The target is a carrier domain-containing protein from Protofrankia, and the sequence used here may represent just one domain of it. The binder is an antibody Fv, with residues numbered sequentially along VH and VL rather than by an antibody scheme.

Target sequence: MSVEATGNTRSVVTPTTICEILVERAGADPDVFLGNEHLSLTELQIDSLAVLELQAVIVERFGVEIPDEAVTMTVSEIAAVVNENL

Starting Fv: VH: QVQLVQSGAEVKKPGASVKVSCKASGYTFTNYAIHWVRQAPGQGLEWMGWINMGNGVANYTQMFQGRVTMTRDTSISTAYMEVSRLRSDDTAVYYCARRVNKTSPYPNFEVWGKGTTVTVSS VL: QSALTQPPSASGSPGQSVTISCTGTSSDVGGINHVSWYQQHPGKAPKLMIYEVSKRPSGVPDRFSGSKSGNTASLTVSGLQAEDEADYYCSSSDAFGNSVFGGGTKLTVL

Predicted complex (target, then binder):
């Protein structure tokens, strides 16, 4: 993947990074992601409150605003949007 | 009490297949993935892959891709792992395992079956 | 693919502290930010001792502790007891469930 080095560059946000935040900060079930990488947050039944928490954490950690439409995106798509705007 | 009860020991010849079962109890079976880990005699632990019990999708390490099949039967809360085209170096104890803590994004295998010994000998 | 590197053996006397290292990379499943530690006695299934680098599951005594520095995670067993003699494995995972184990360290209590 695109994550190669730490300590000398900004962190590359990965799909795993998005899952971490959703589980740790928004209470998502970690098992729903297994084999479901192609599903949007809505299809994973991750609600809009969890998306608001994700947005807040991403701003806090990376200084990037992700749109409310993130609810219709996959975790990989969200990671790509964050990386494109670092 | 969460339990994973595995099928008994198997002796197989090279070229055969083996299918190990892992019966779950004490929880909602479809809410937790099952991971499979093996350990050859005198060797370390080797993670093989997982199966999502809700959707039936499995993922395998590259070493096992094409030779291992993980399945489940939700009506009897049982996971299965099958290794085909067995070789002598497939001799190992095969474990099923599951997380307990859902607040961690990462697997933390707290619940283990007791293991199923598979011996492959000519 | 990255492997987690552990020393093959470690030892200590009762009451001492022993530290077991686990060295990986920061760039894949072999990274140490998400390390778990397992204890395995002969003939038994592994037992989770530490997860997420430094957290203990319920029932694991506080003399087992985990930490990391750079690309190396460490398991420290303080107040070493005879029953701590076992094999110890580190493991790293990603949020999609992919996992790898280190090669294991045999801890001997002298």

The site takes in the target's helical residues P15, T16, C19, E20, V23, P30, D31, V32, F33 and V75, along with loop residues D29 and L34 through E37, so it mixes acidic and nonpolar side chains. Binder residues always carry VH or VL below, and unprefixed residues belong to the target. All structures are computed, and every effect on binding is a prediction drawn from them, not a measurement. Each step edits the parent, meaning the best design so far.

Step 1 makes VH K102P in CDR-H3, where the lysine lies against D29 and P30 and forms salt bridges with D29 and D31. The edit is expected to reduce affinity sharply. The variant has no reliable placement on the target. Proline removes the positive charge and restricts the backbone, and either could undermine the loop's hold on the two aspartates.

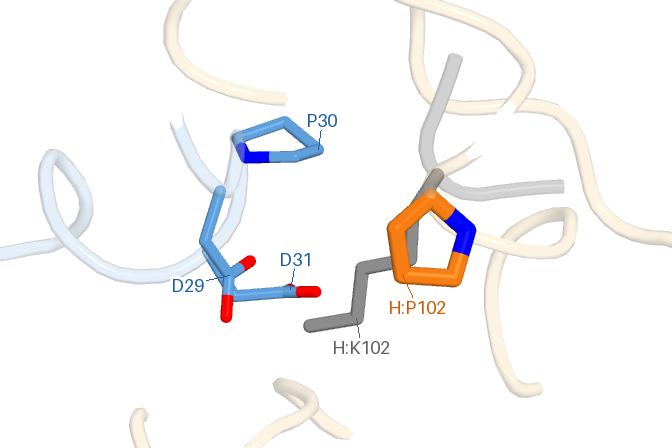
VH K102P overlaid on the parent's pose near target D29, P30 and D31, with the old side chain in gray, the new one in orange and target residues in blue. Dashes in these pictures mark polar contacts in a single prediction; the text counts only contacts that most of the models share.

Step 2 pairs VL E52L with VL A95S. The CDR-L2 glutamate sits near the like-charged E24, and the CDR-L3 alanine rests on T16. A large drop in affinity is predicted, and the model cannot settle on a binding mode. Removing a repulsion should help in principle, so the cost may come from a polar serine in a snug spot, but the two edits cannot be separated.

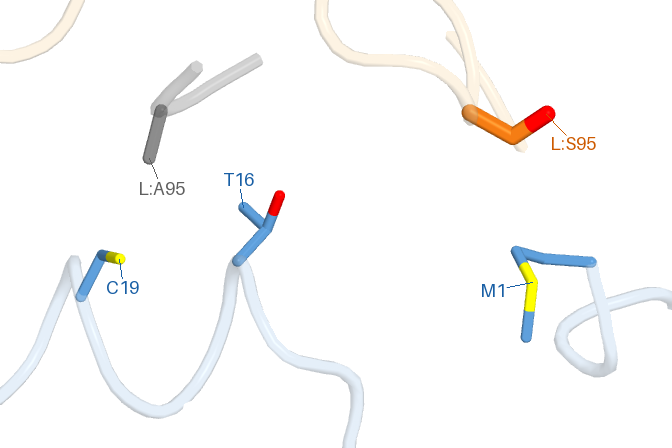
VL A95S overlaid on the parent's pose, with target M1, T16 and C19.

Step 3 is VH P105M, replacing a CDR-H3 proline that leans on E20, V23 and E24. Expected affinity falls steeply. No trustworthy complex emerges, even though methionine is also nonpolar. A long, flexible side chain may fit poorly against this helix, or may leave the loop less well shaped.

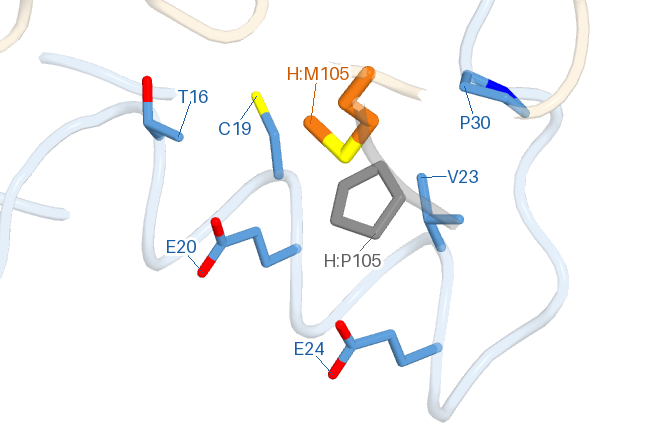
VH P105M with target T16, C19, E20, V23, E24 and P30.

Step 4 combines VH K102R and VH P105R, changing both the lysine that bridges D29 and D31 and the proline beside E20, V23 and E24. Together they are expected to reduce affinity greatly, and the docking becomes uncertain. Two arginines might seem suited to so many acids, but charge matching is apparently not enough. Their bulk could be the obstacle, at either position.

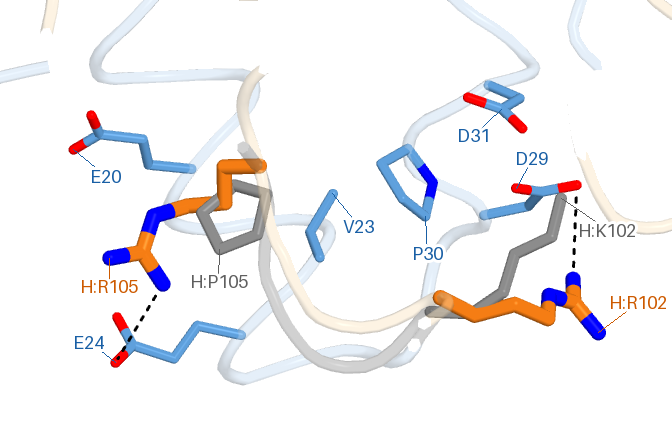
VH K102R and VH P105R with target E20, V23, E24, D29, P30 and D31.

In step 5, VH K102M accompanies VH Y106F. The lysine holds the aspartate pair, while the tyrosine contacts T16 and E20. The prediction is much weaker binding, again without a dependable pose. Methionine keeps roughly the lysine's length but cannot form salt bridges, which is a plausible cause. The missing tyrosine hydroxyl may also contribute.

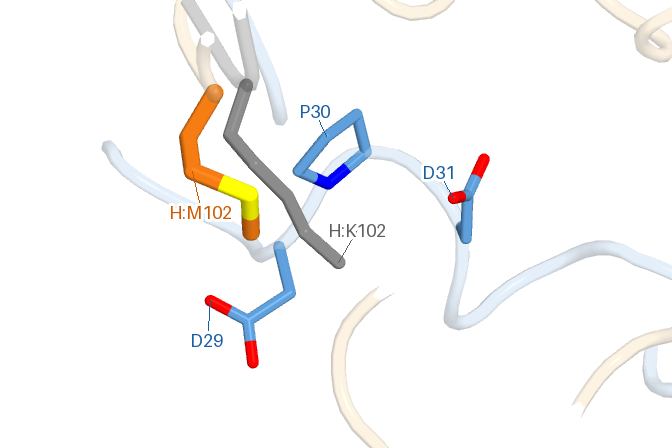
VH K102M with target D29, P30 and D31.

Step 6 tries VH N52K in CDR-H2. The asparagine hydrogen-bonds to the backbone of D31 and L34 and also lies against L34. This edit is expected to enhance affinity, and the variant becomes the parent. Lysine keeps all of those interactions, although VH N55 loses its hydrogen bonds to L34 and N36, and VH V57 leaves G35. The contacts alone do not explain the gain. A charged amine may suit backbone carbonyls on an acidic surface better than a neutral amide does.

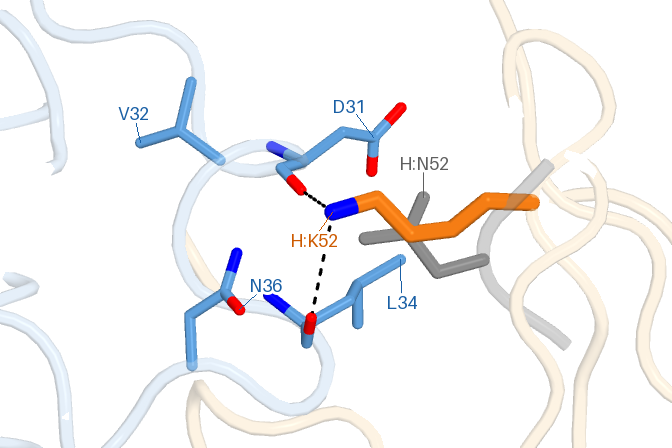
VH N52K with target D31, V32, L34 and N36.

Step 7 joins VH A33Y to VH K102N. In the parent, the CDR-H1 alanine only grazes D31 and L34, and the lysine retains both salt bridges. Affinity is expected to fall by a wide margin. The tyrosine reaches L34, but the asparagine merely brushes P30 and the Fv shifts. VH Y106 gains a hydrogen bond to E20, and VL I32 meets T17 and E20, while VH K52 lets go of L34 and VH R99 leaves P30. Lost charge, crowding by the new ring, or both could be responsible.

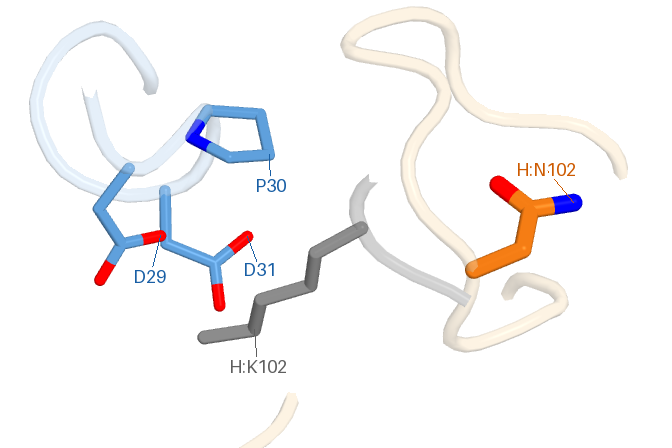
VH K102N with target D29, P30 and D31.

Step 8 makes VH P105Q and VL S27A. The proline still sits on E20, V23 and E24, whereas the CDR-L1 serine has no lasting contact with the target. The pair is expected to reduce affinity substantially. Glutamine lies against C19, E20 and V23, and the alanine stays clear of the target. Suspicion therefore falls on a long polar side chain covering partly nonpolar surface, though an indirect effect from VL is possible.

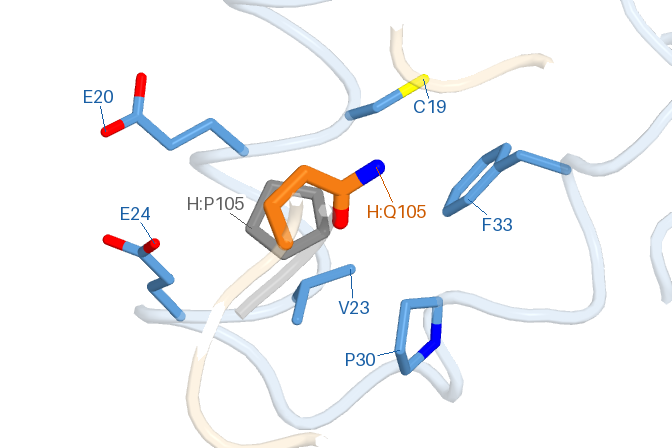
VH P105Q with target C19, E20, V23, E24, P30 and F33.

Step 9 brings together VH K52W and VL S26N. The lysine donates hydrogen bonds to the D31 and L34 backbone, and the serine is away from the interface. Predicted affinity declines, though less than in the earlier losses. Tryptophan rests on D31 and L34 without either hydrogen bond, and the asparagine makes no persistent contact. Since asparagine and lysine both form those bonds at VH 52, aromatic packing looks like an incomplete substitute.

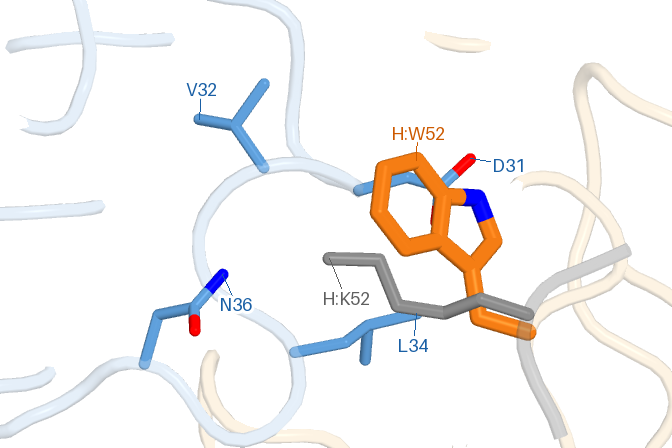
VH K52W with target D31, V32, L34 and N36.

Step 10 consists of VH Y32Q and VH P105V. The CDR-H1 tyrosine just skims D31, and the proline covers E20, V23 and E24. The combination is expected to enhance affinity, so both edits carry forward. The new glutamine also only skims D31, while valine settles on C19, E20 and V23. Glutamine at VH 105 reached the same three residues in step 8, so the identity of the partners does not explain the difference. A compact, nonpolar side chain may simply fit better, but neither edit is tested alone.

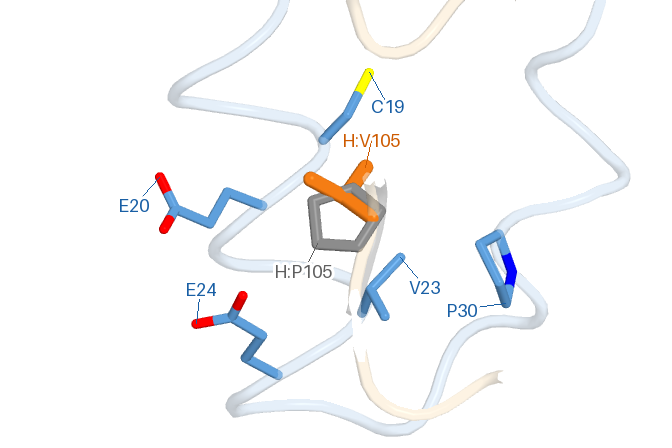
VH P105V with target C19, E20, V23, E24 and P30.

Step 11 introduces VH A33G and VH P107F. The alanine is at the edge of contact with L34, and this CDR-H3 proline has no regular partner on the target. Stronger binding is predicted, making this variant the new parent. Glycine remains marginal, phenylalanine packs against L34, and VH R99 gains a hydrogen bond to the P30 backbone. Meanwhile VH K52 gives up its bond to D31, and VL D28 loses bonds to T14 and T16. Covering the leucine with a ring is a likely benefit, perhaps with glycine making room, although the credit belongs to the pair.

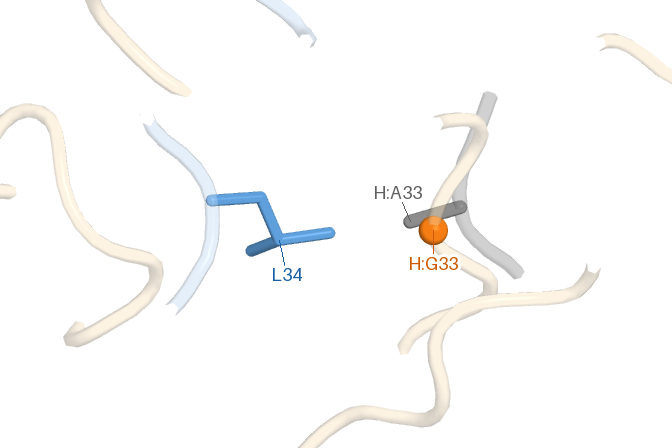
VH A33G with target L34.

Step 12 is VL G31R, at a CDR-L1 glycine with no sustained target contact. Affinity is expected to stay about the same, and the parent is kept. Arginine reaches T14, and VL D28 gains hydrogen bonds to T14 and the T16 backbone, plus contact with P15. Across the site, VH R99 loses its hold on P30 and its salt bridge to D31. The gains on one side appear to offset the losses on the other.

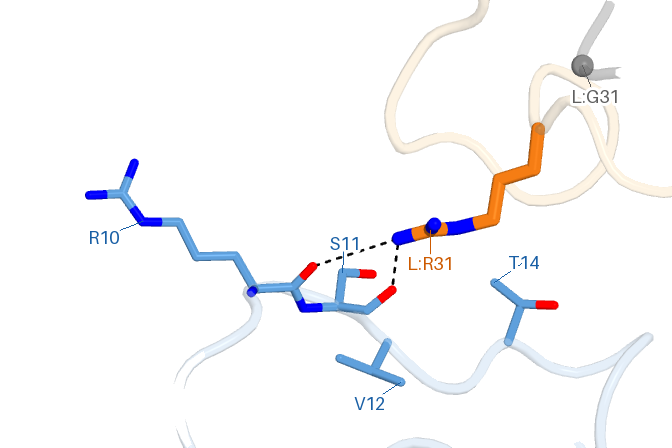
VL G31R with target R10, S11, V12 and T14.

Step 13 tests VL A95F. The alanine now fits against T16 and C19, and its backbone hydrogen-bonds to T16. The edit is expected to reduce affinity severely. Phenylalanine spreads over T16, C19, E20, P30 and F33, but the hydrogen bond disappears and the Fv moves. VL I32 picks up E20, while VH R99 and VH K102 both come away from P30. The ring probably acts as a wedge, adding local contact at the expense of CDR-H3.

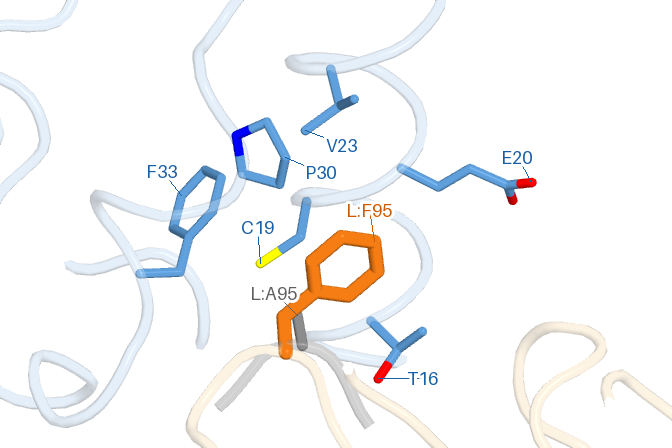
VL A95F with target T16, C19, E20, V23, P30 and F33.

Step 14 applies VH W50Y and VL F96N. The CDR-H2 tryptophan covers L34 and G35. The CDR-L3 phenylalanine nestles among P15, C19, F33, E37 and V75, with a backbone-to-backbone hydrogen bond to G35. A major loss of affinity is expected, and no credible pose is found. Asparagine is a poor match for that largely hydrophobic patch, and tyrosine offers L34 a smaller ring, so both edits may play a part.

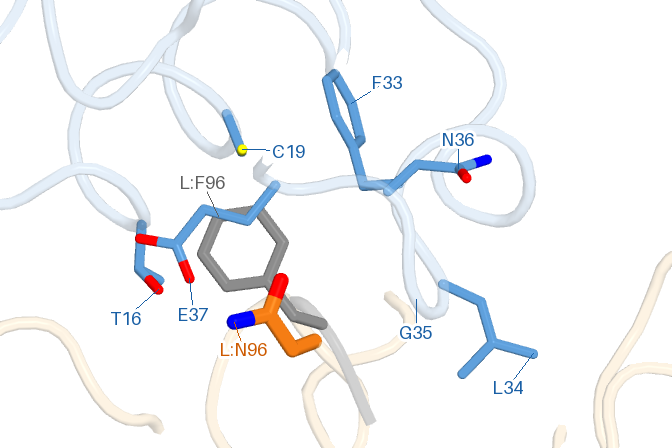
VL F96N overlaid on the parent's pose, with target T16, C19, F33, L34, G35, N36 and E37.

Step 15 makes VH V105D and VH Y106D, where the valine touches C19, E20 and V23 and the tyrosine touches T16. Modelled affinity drops heavily. Neither aspartate keeps a stable contact, and the Fv repositions, bringing VL I32 onto E20. VH K52 detaches from L34, and VH R99 loses its bond to P30. The likely reason is lost packing compounded by repulsion from E20 and nearby acids.

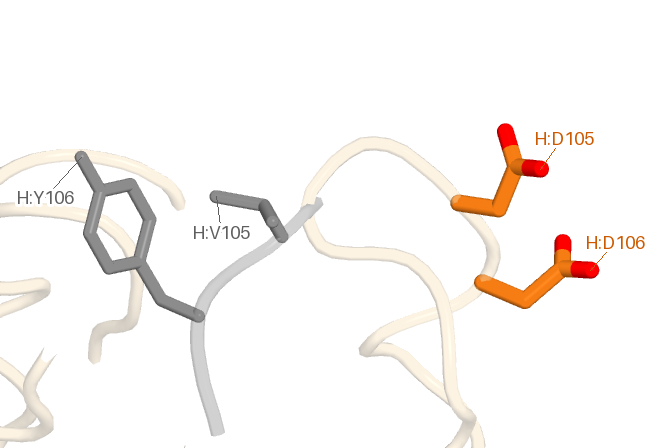
VH V105D and VH Y106D, with the parent overlaid on the new pose and no target residue near enough to be drawn.

Step 16 is VL D94G, removing a CDR-L3 aspartate that has only faint contact with T16. This is expected to reduce affinity dramatically. Glycine touches T16 just as faintly, and the one notable loss is the hydrogen bond from VH R99 to P30. The contacts do not account for so large an effect. Glycine may loosen the loop that presents VL A95 and VL F96.

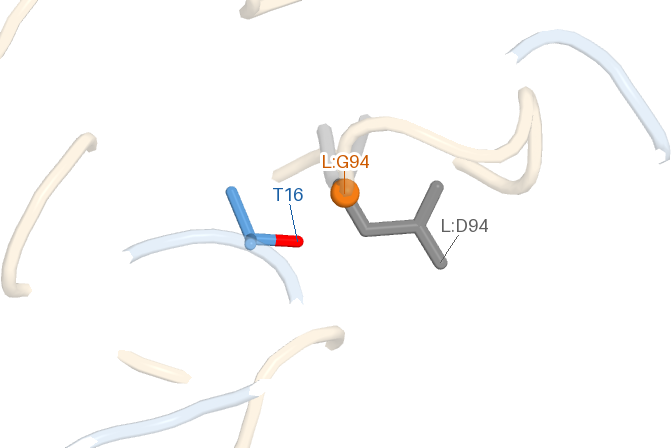
VL D94G with target T16.

Step 17 makes VH Y106Q, replacing the ring that rests on T16. Much lower affinity is predicted. Glutamine finds no consistent partner, and VH R99 again loses its bond to the P30 backbone. The tyrosine probably both covers T16 and helps hold CDR-H3 in shape.

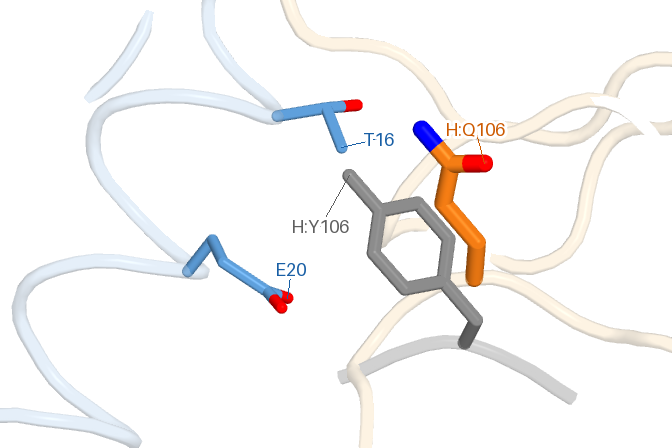
VH Y106Q with target T16 and E20.

The best design overall comes from step 11. It carries VH Y32Q, VH A33G, VH N52K, VH P105V and VH P107F, with VL unchanged. Its interface is modelled with confidence, and its expected affinity is far above that of the starting Fv.

Final Fv: VH: QVQLVQSGAEVKKPGASVKVSCKASGYTFTNQGIHWVRQAPGQGLEWMGWIKMGNGVANYTQMFQGRVTMTRDTSISTAYMEVSRLRSDDTAVYYCARRVNKTSVYFNFEVWGKGTTVTVSS VL: QSALTQPPSASGSPGQSVTISCTGTSSDVGGINHVSWYQQHPGKAPKLMIYEVSKRPSGVPDRFSGSKSGNTASLTVSGLQAEDEADYYCSSSDAFGNSVFGGGTKLTVL

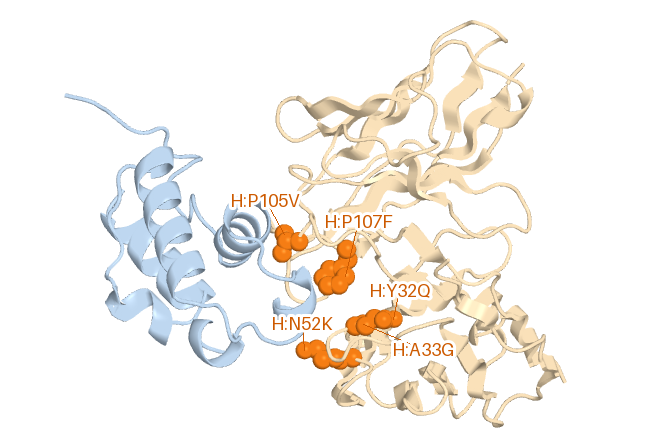
The whole final complex, with the target in pale blue, the binder in pale orange and side chains that differ from the start as orange spheres.

For this target, the predictions favor positive charge placed precisely around D29, P30 and D31. VH K102 bridges both aspartates, and every variant replacing it fares much worse, including the one with arginine, though only proline is tried alone. VH R99 pairs with D31 and bonds to the P30 backbone. At VH 52, lysine is the preferred hydrogen-bond donor to the L34 backbone.

The nonpolar parts of the site appear to want side chains of matched size. The favored design puts aromatic rings on L34 through VH W50 and VH F107, on T16 through VH Y106, and on the P15, C19, F33 and V75 patch through VL F96. It keeps a compact valine at VH 105, a small alanine at VL 95 and a glycine at VH 33, and it retains VL D94, possibly for loop support. The predictions argue against long or charged side chains at VH 105, acids facing E20, polar replacements for the contacting rings, and added bulk that gains contacts while pulling CDR-H3 away from P30.